The target was the ribosomal silencing factor RsfS from the Bacteroidota/Chlorobiota group.

Target sequence: MIAVISEALLDKKAEQIRLLDVRKITTLTDYFIVCHGTSDTQVKAIADNVAYEVKQAFGEYVWKKEGHNTNRWIVLDYVNIVVHVFLHDLREFYGIEKMWQDAEITEIKD

Starting minibinder sequence: GLEEIRKLSERAKFELAERFLRILLEARKEHGVFSEETIRKYIRIFSEYYDVNVEELERRVKRLMKEVEQ

Here is the predicted structure of the unmutated complex.
Amino acid sequence: MIAVISEALLDKKAEQIRLLDVRKITTLTDYFIVCHGTSDTQVKAIADNVAYEVKQAFGEYVWKKEGHNTNRWIVLDYVNIVVHVFLHDLREFYGIEKMWQDAEITEIKD
Amino acid sequence: GLEEIRKLSERAKFELAERFLRILLEARKEHGVFSEETIRKYIRIFSEYYDVNVEELERRVKRLMKEVEQ
């Protein structure tokens, strides 16, 4: 599933895609994927493409989707993988990646 | 890392967990992310991460929710 999500993010030009492995930290999920877009339109397009490609590849719907009212910060929860798609300034302001400093972090690049 | 967290006092562990949970509660208020169900999930995650009692952390978060709503 990570590979499909990663390609979907890259296809819509999501920036600074980071995979955070939190399996040593908690039992409640395995990975966070964090990225950003430069506009609310791009944030929506990124999140929609992830949902589309995951459905096409695995037949799975997102378990919980949040933030799609404004498209400034969208969360796609697939239970063992949680995808965060930010507007760039919100990513910098809230700095949620700092919560997971003990996570093993991989940058996803083309 | 995790070893450093385990060496912290119980007070310091709660303070770290509350610091991050306050950030999530503020984001919830401002941006409409993190339903109550999602906040409860993060309470459990941080209770595991900081090795603190989950019921006590829940009580502390209820107080934080009231503070943030002001």

Every structure and outcome here was predicted by computer, and none was measured in an experiment.

## Variant 1: F20V and T38R

In the starting binder, Phe20 on helix 2 lay against target Lys98 and Met99, while Thr38 on helix 3 hydrogen-bonded to target Glu66. With F20V and T38R, the modelled interaction got weaker. Arg38 formed salt bridges with target Glu66 and Asp77, but Val20 reached only Met99, and binder Glu37 lost its packing against target Trp63 and Lys64. The lost packing may have outweighed the new charge pairs.

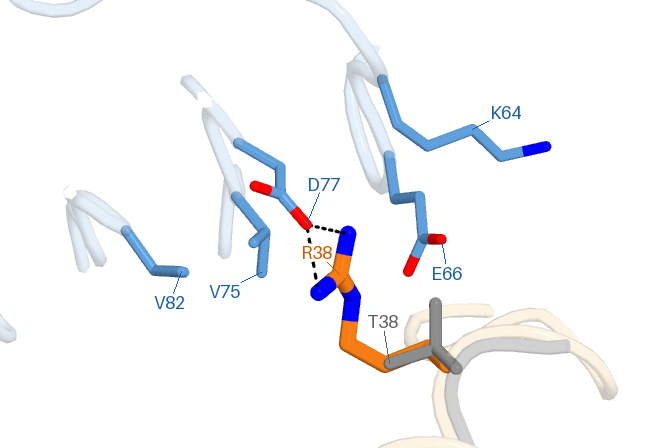
T38R is shown with the old side chain in gray, the new one in orange, and target residues, including Glu66 and Asp77, in blue. Only one of the repeated predictions is pictured each time, with dashes for its possible hydrogen bonds; only those that persist from model to model count as bonds in the text.

## Variant 2: E48S

Binder Glu48, on helix 3, hydrogen-bonded to target Thr26 and Thr27, including the backbone of Thr27. E48S was predicted to be deleterious. The serine made no lasting contact with the target, and binder Tyr49 stopped packing against target Asp102. Serine can form hydrogen bonds too, but it was probably too short to reach this loop.

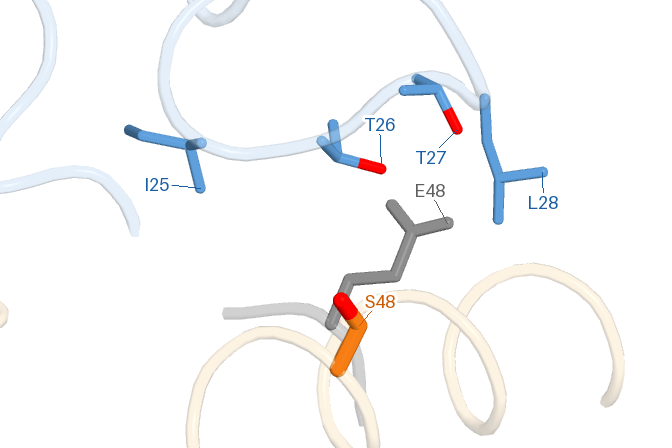
E48S is shown beside target Ile25, Thr26, Thr27 and Leu28.

## Variant 3: G1V and A27T

At the binder's N-terminus, Gly1 only grazed target Asp102, while Ala27 on helix 2 nestled against target Trp73 and Tyr94. G1V with A27T brought a large predicted loss. The binder could no longer be placed reliably, so there were no new contacts to interpret. A branched threonine might have crowded the aromatic rings, though the terminal edit could also have contributed.

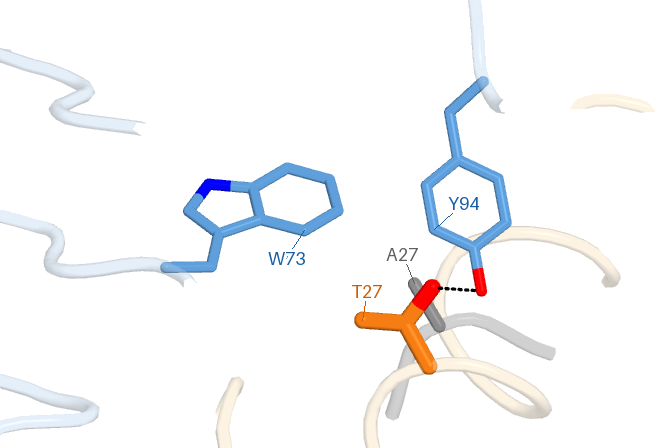
A27T is shown with target Trp73 and Tyr94.

## Variant 4: E48D

E48D kept the charge of binder Glu48, the partner of target Thr26 and Thr27, and shortened it by one carbon. It was computed to be unfavorable. Aspartate merely brushed the target loop, without the hydrogen bonds, and binder Glu37, Tyr42 and Tyr49 each lost some packing. Taken with the serine result, this suggested that reach mattered here and that charge alone was not enough.

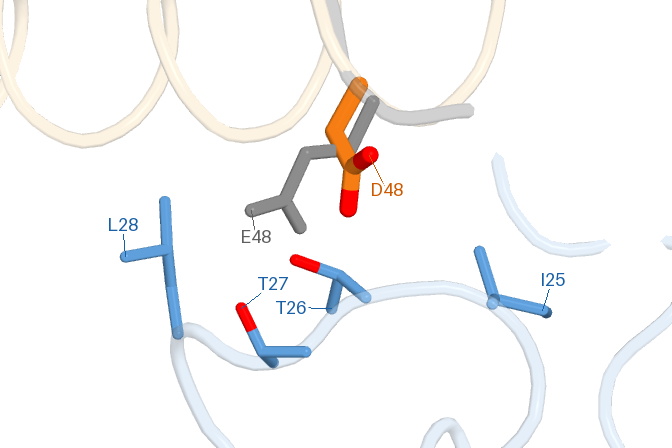
E48D is shown near the target loop from Ile25 to Leu28.

## Variant 5: H31E

On helix 2, binder His31 rested against target Leu90 and Tyr94 and hydrogen-bonded to that tyrosine. H31E was predicted to stabilize the complex. Glutamate preserved those contacts, added packing against target Trp73 and formed a salt bridge with target Arg72, although binder Glu37 lost its packing against target Lys64. The likely benefit was gaining a charged partner while still doing the histidine's job. This variant replaced the starting design as the incumbent, the design on which further edits were made.

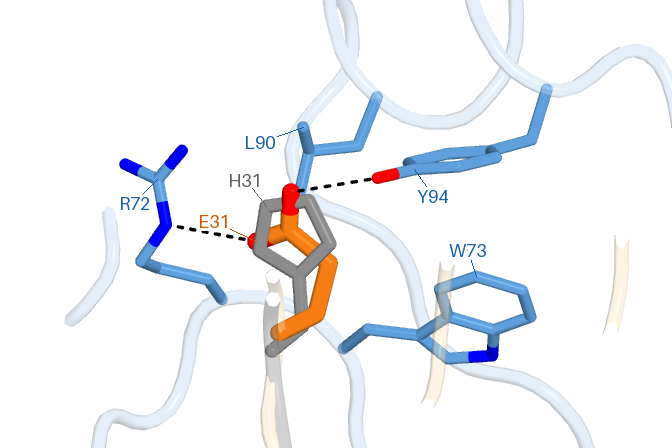
H31E is shown among target Arg72, Trp73, Leu90 and Tyr94.

## Variant 6: V33Y and F34K

In the binder loop between helices 2 and 3, Val33 and Phe34 both leaned on target Trp73. Phe34 also touched target His84 and made a backbone hydrogen bond to target Glu66. V33Y with F34K was predicted to be strongly deleterious, and no dependable arrangement of the complex emerged. Added bulk at position 33, a charge replacing the ring at 34, or both may have spoiled the loop's fit.

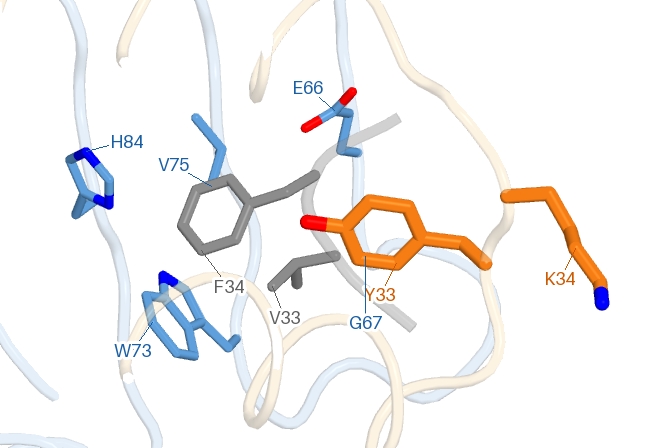
V33Y and F34K are laid onto the earlier design's pose, near target Glu66, Trp73 and His84.

## Variant 7: L2R and K41Y

Binder Leu2, on helix 1, hydrogen-bonded through its backbone to target Asp102, and Lys41, on helix 3, formed a salt bridge with target Asp77. After L2R and K41Y, the modelled interaction got much weaker. Arg2 now bonded to the backbone of target Lys24, while Tyr41 lay against target Leu28 and bonded to its backbone. Losing the salt bridge was a plausible cost, but neither edit was tested alone.

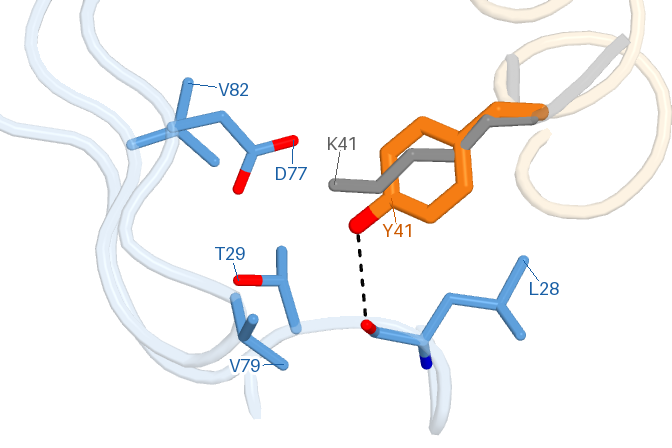
K41Y is shown with target Leu28, Thr29, Asp77, Val79 and Val82.

## Variant 8: Y49K

On helix 3, binder Tyr49 contacted target Ile25, Trp100 and Asp102, with a hydrogen bond to the aspartate. Y49K was predicted to be neutral, so the incumbent stayed. Lysine kept the Ile25 contact, bonded to the backbone of target Met99 and formed a salt bridge with Asp102. These polar gains apparently offset the packing against Trp100 lost both here and at binder Tyr42.

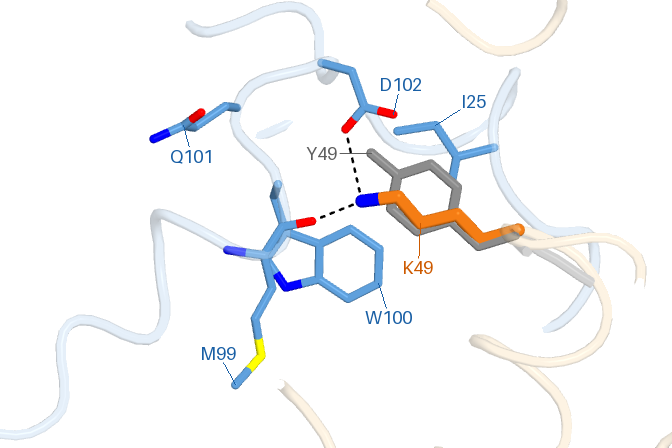
Y49K is shown with target Ile25, Met99, Trp100 and Asp102.

## Variant 9: T38I

T38I removed the hydroxyl from binder Thr38, the helix 3 residue that hydrogen-bonded to target Glu66. The result was a predicted loss. Isoleucine settled against target Trp63 and Lys64 instead, and binder Tyr49 lost its packing against target Trp100. Nonpolar contact seemed a poor substitute for a hydrogen bond beside this carboxylate.

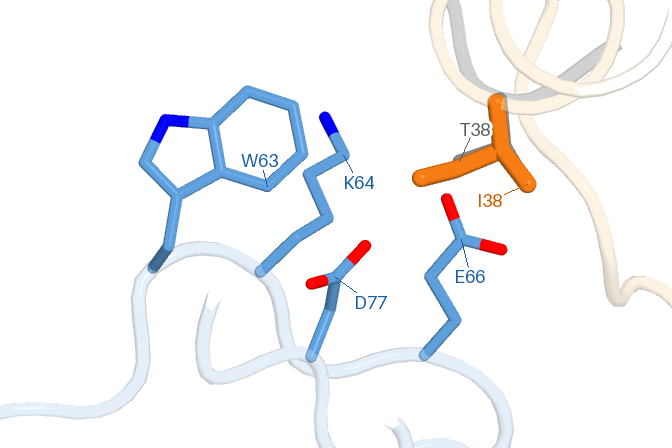
T38I is shown beside target Trp63, Lys64, Glu66 and Asp77.

## Variant 10: L16E and V33I

Binder Leu16, on helix 2, had no persistent target contact, and Val33 in the loop touched only target Trp73. With L16E and V33I, the modelled interaction got stronger. Glu16 still had no regular partner, whereas Ile33 spread across target Glu66, Gly67, Trp73 and Val75. The extra carbon probably filled space that valine had left open, though a contribution from Glu16 could not be excluded. Both edits joined H31E in the new incumbent.

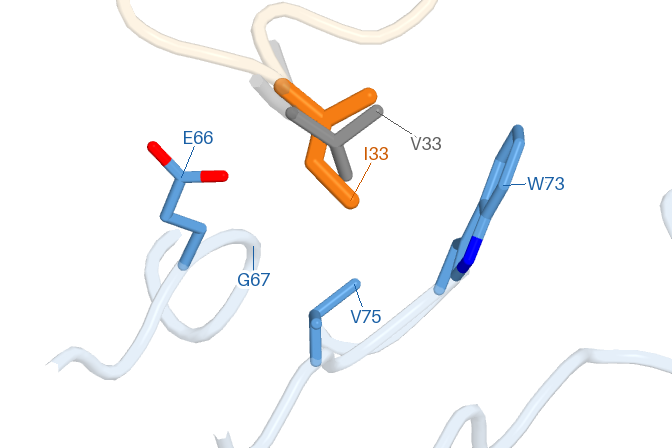
V33I is shown with target Glu66, Gly67, Trp73 and Val75.

## Variant 11: E30V and F46S

Binder Glu30, on helix 2, skimmed target Tyr94, while Phe46, on helix 3, pressed against target Met99 and Trp100. E30V with F46S was predicted to destabilize the complex. Val30 remained marginal, Ser46 hardly reached Met99, and binder Ile23 and Leu24 also lost their hold on that methionine. Despite new contacts elsewhere, including a hydrogen bond from binder Tyr42 to target His84, removing the ring probably loosened a hydrophobic cluster.

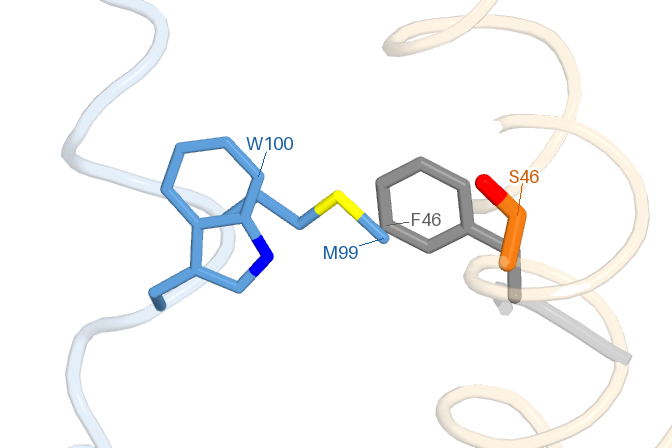
F46S is shown next to target Met99 and Trp100.

## Variant 12: K7R and Y49K

K7R changed a helix 1 residue with no regular target partner, and Y49K again replaced the tyrosine touching target Ile25, Trp100 and Asp102. The pair was computed to be neutral and was not kept. Arg7 found no partner either, and Lys49 repeated its earlier contacts, including the salt bridge with Asp102. Binder Leu2 lost its backbone bond to Asp102, and binder Tyr42 its packing against Trp100, so gains and losses again seemed to balance.

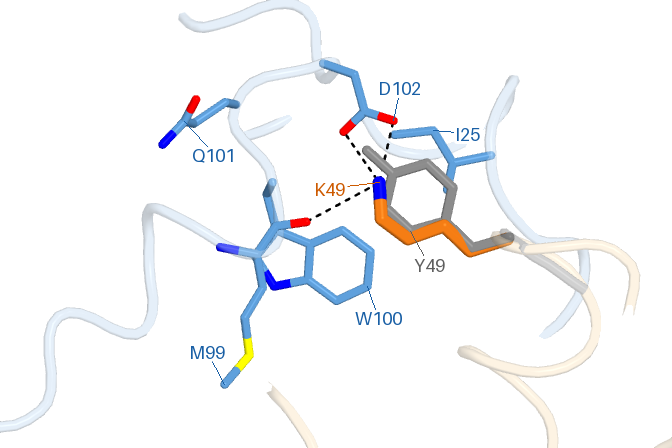
Y49K is shown near target Ile25 and the stretch from Met99 to Asp102.

## Variant 13: G32F and F34Y

In the binder loop, Gly32 lightly touched target Asn69, while Phe34 lay against target Trp73 and bonded through its backbone to target Glu66. G32F with F34Y was computed to be highly unfavorable. Yet Tyr34 kept those contacts, Phe32 grazed target Gly67 and Thr70, and elsewhere only binder Tyr49's packing against target Trp100 disappeared. The contacts did not explain so large an effect. Perhaps the loop needed a backbone shape that glycine adopts easily.

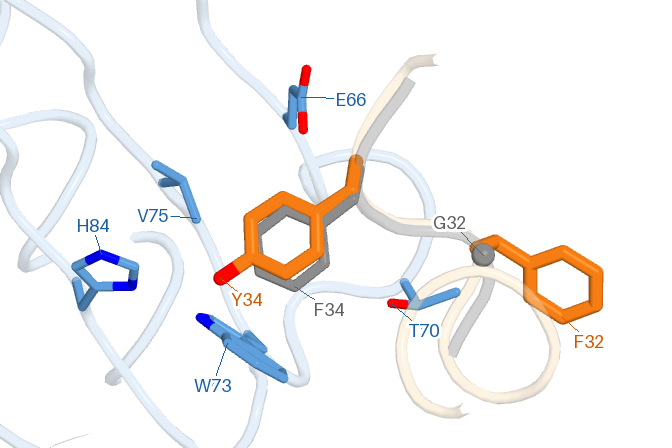
G32F and F34Y are shown with target Glu66, Thr70, Trp73 and His84.

## Variant 14: F20E and I33V

Binder Phe20 covered target Lys98 and Met99, and binder Ile33 spanned target Glu66, Gly67, Trp73 and Val75. F20E with I33V gave a predicted loss. Glu20 retained only Met99 and formed no salt bridge with Lys98, while Val33 retreated to Trp73 alone. Binder Ser35 and Tyr49 also lost contacts. Reduced packing at either edited site could have been responsible.

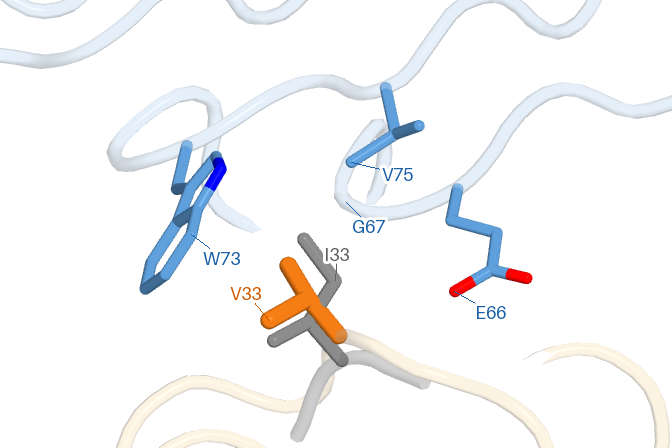
I33V is shown facing target Glu66, Gly67, Trp73 and Val75.

## Variant 15: I45F

On helix 3, binder Ile45 fitted among target Thr26, Leu28 and Trp100. I45F alone was predicted to destabilize the complex severely. The ring exchanged Leu28 for target Ile25, and other contacts gave way: binder Tyr42 with target Phe32, binder Phe46 with target Trp100, and a hydrogen bond from binder Ser35 to target Glu66. Phenylalanine was probably too bulky for the site and disturbed the binder's seating.

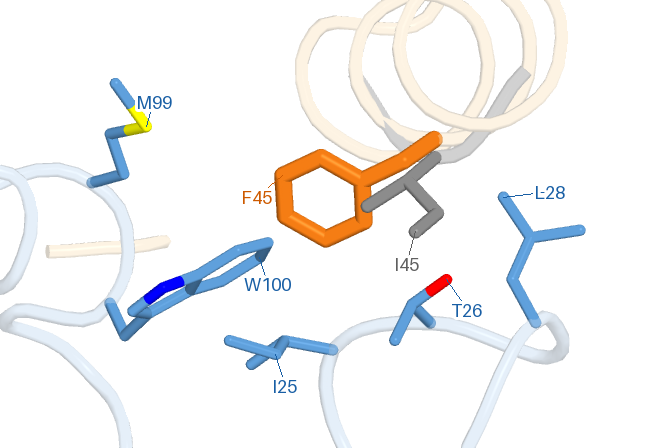
I45F is shown among target Ile25, Thr26, Leu28, Met99 and Trp100.

## Variant 16: I33V and T38I

I33V trimmed the loop residue spanning target Glu66, Gly67, Trp73 and Val75, and T38I replaced a hydrogen-bonding partner of Glu66. Together they were predicted to be deleterious. Val33 again touched only Trp73, and Ile38 rested against target Lys64 and Glu66 without the hydrogen bond. Binder Tyr42 gained a bond to target His84, while binder Ser35 lost one to Lys64. The result agreed with T38I alone, leaving valine's share uncertain.

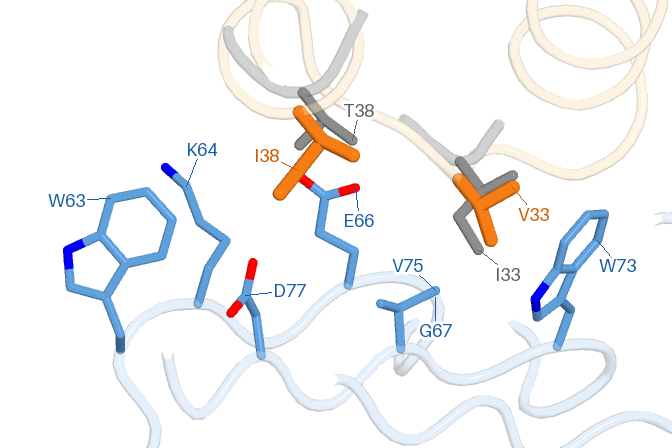
I33V and T38I are shown with target Lys64, Glu66, Trp73 and Val75.

## Variant 17: L2N and S35D

Binder Leu2 touched target Asp102 and made a backbone bond to it, while Ser35 in the binder loop hydrogen-bonded to target Lys64 and Glu66. L2N with S35D produced a large predicted loss. Asn2 kept only the backbone bond. Asp35 retained its backbone bond to Glu66 and formed a salt bridge with Lys64, but its negative charge sat close to Glu66, which lost its bond to binder Thr38. Repulsion was a likely contributor, although it was not isolated.

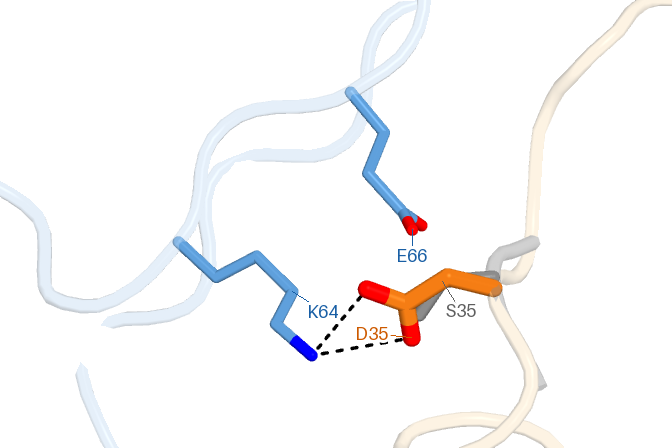
S35D is shown beside target Lys64 and Glu66.

## Variant 18: F20M and E48H

F20M replaced the binder ring lying on target Lys98 and Met99, and E48H replaced the glutamate bonded to target Thr26 and Thr27. The modelled interaction got far weaker. Met20 contacted only Met99, His48 scarcely reached Thr27, and binder Ser35 and Tyr49 lost contacts too. As with earlier replacements at these positions, the missing Lys98 packing and threonine hydrogen bonds were plausible causes.

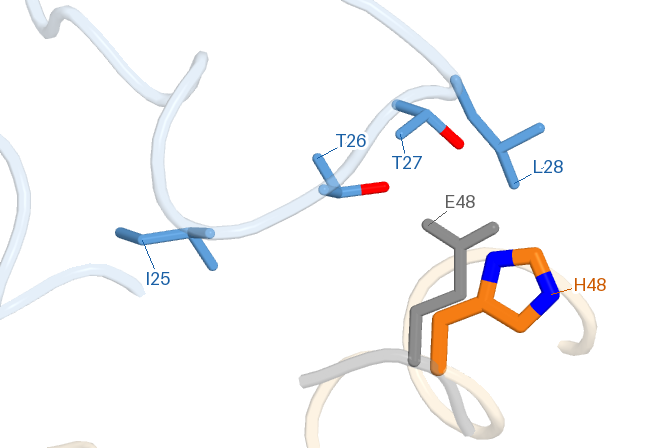
E48H is shown with target Ile25, Thr26, Thr27 and Leu28.

## The final design and what the predictions favored

The best design was variant 10, which carried L16E, H31E and V33I and showed a large predicted gain over the start.

Final sequence: GLEEIRKLSERAKFEEAERFLRILLEARKEEGIFSEETIRKYIRIFSEYYDVNVEELERRVKRLMKEVEQ

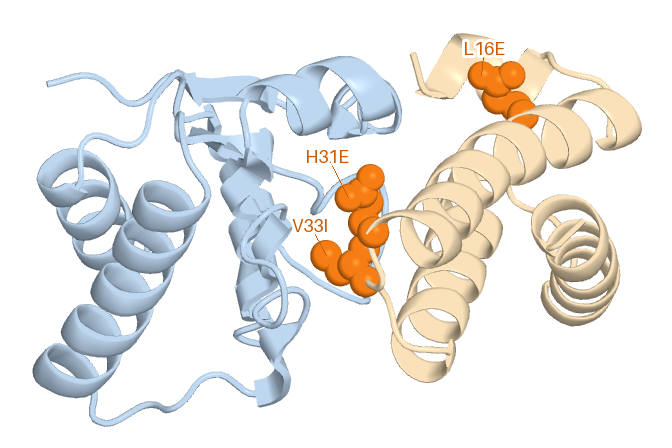
The whole final complex is shown with the target in pale blue, the binder in pale orange, and the side chains changed by L16E, H31E and V33I as orange spheres.

The predictions favored closely fitted hydrophobic side chains in two regions. Around target Met99 and Trp100, these were binder Phe20, Ile23, Leu24, Tyr42, Ile45 and Phe46. Around target Trp73, they were a small Ala27, with Ile33 and Phe34 following a glycine in the binder loop. Most of this evidence came from contacts and paired edits, and only the preference for isoleucine over phenylalanine at position 45 was isolated.

Around that packing, the predictions favored polar groups of suitable length and charge. Binder Glu31 paired with target Arg72, binder Lys41 with target Asp77, and binder Glu48 with target Thr26 and Thr27, while the small hydroxyl side chains of binder Ser35 and Thr38 suited target Glu66. Binder position 49 accepted either tyrosine or lysine.

The predictions disfavored shortening binder Glu48, putting isoleucine at 38 or adding aromatic bulk at 45. More tentatively, they argued against removing the binder's rings at 20, 34 and 46, enlarging Ala27 or Gly32, or placing a negative charge beside target Glu66.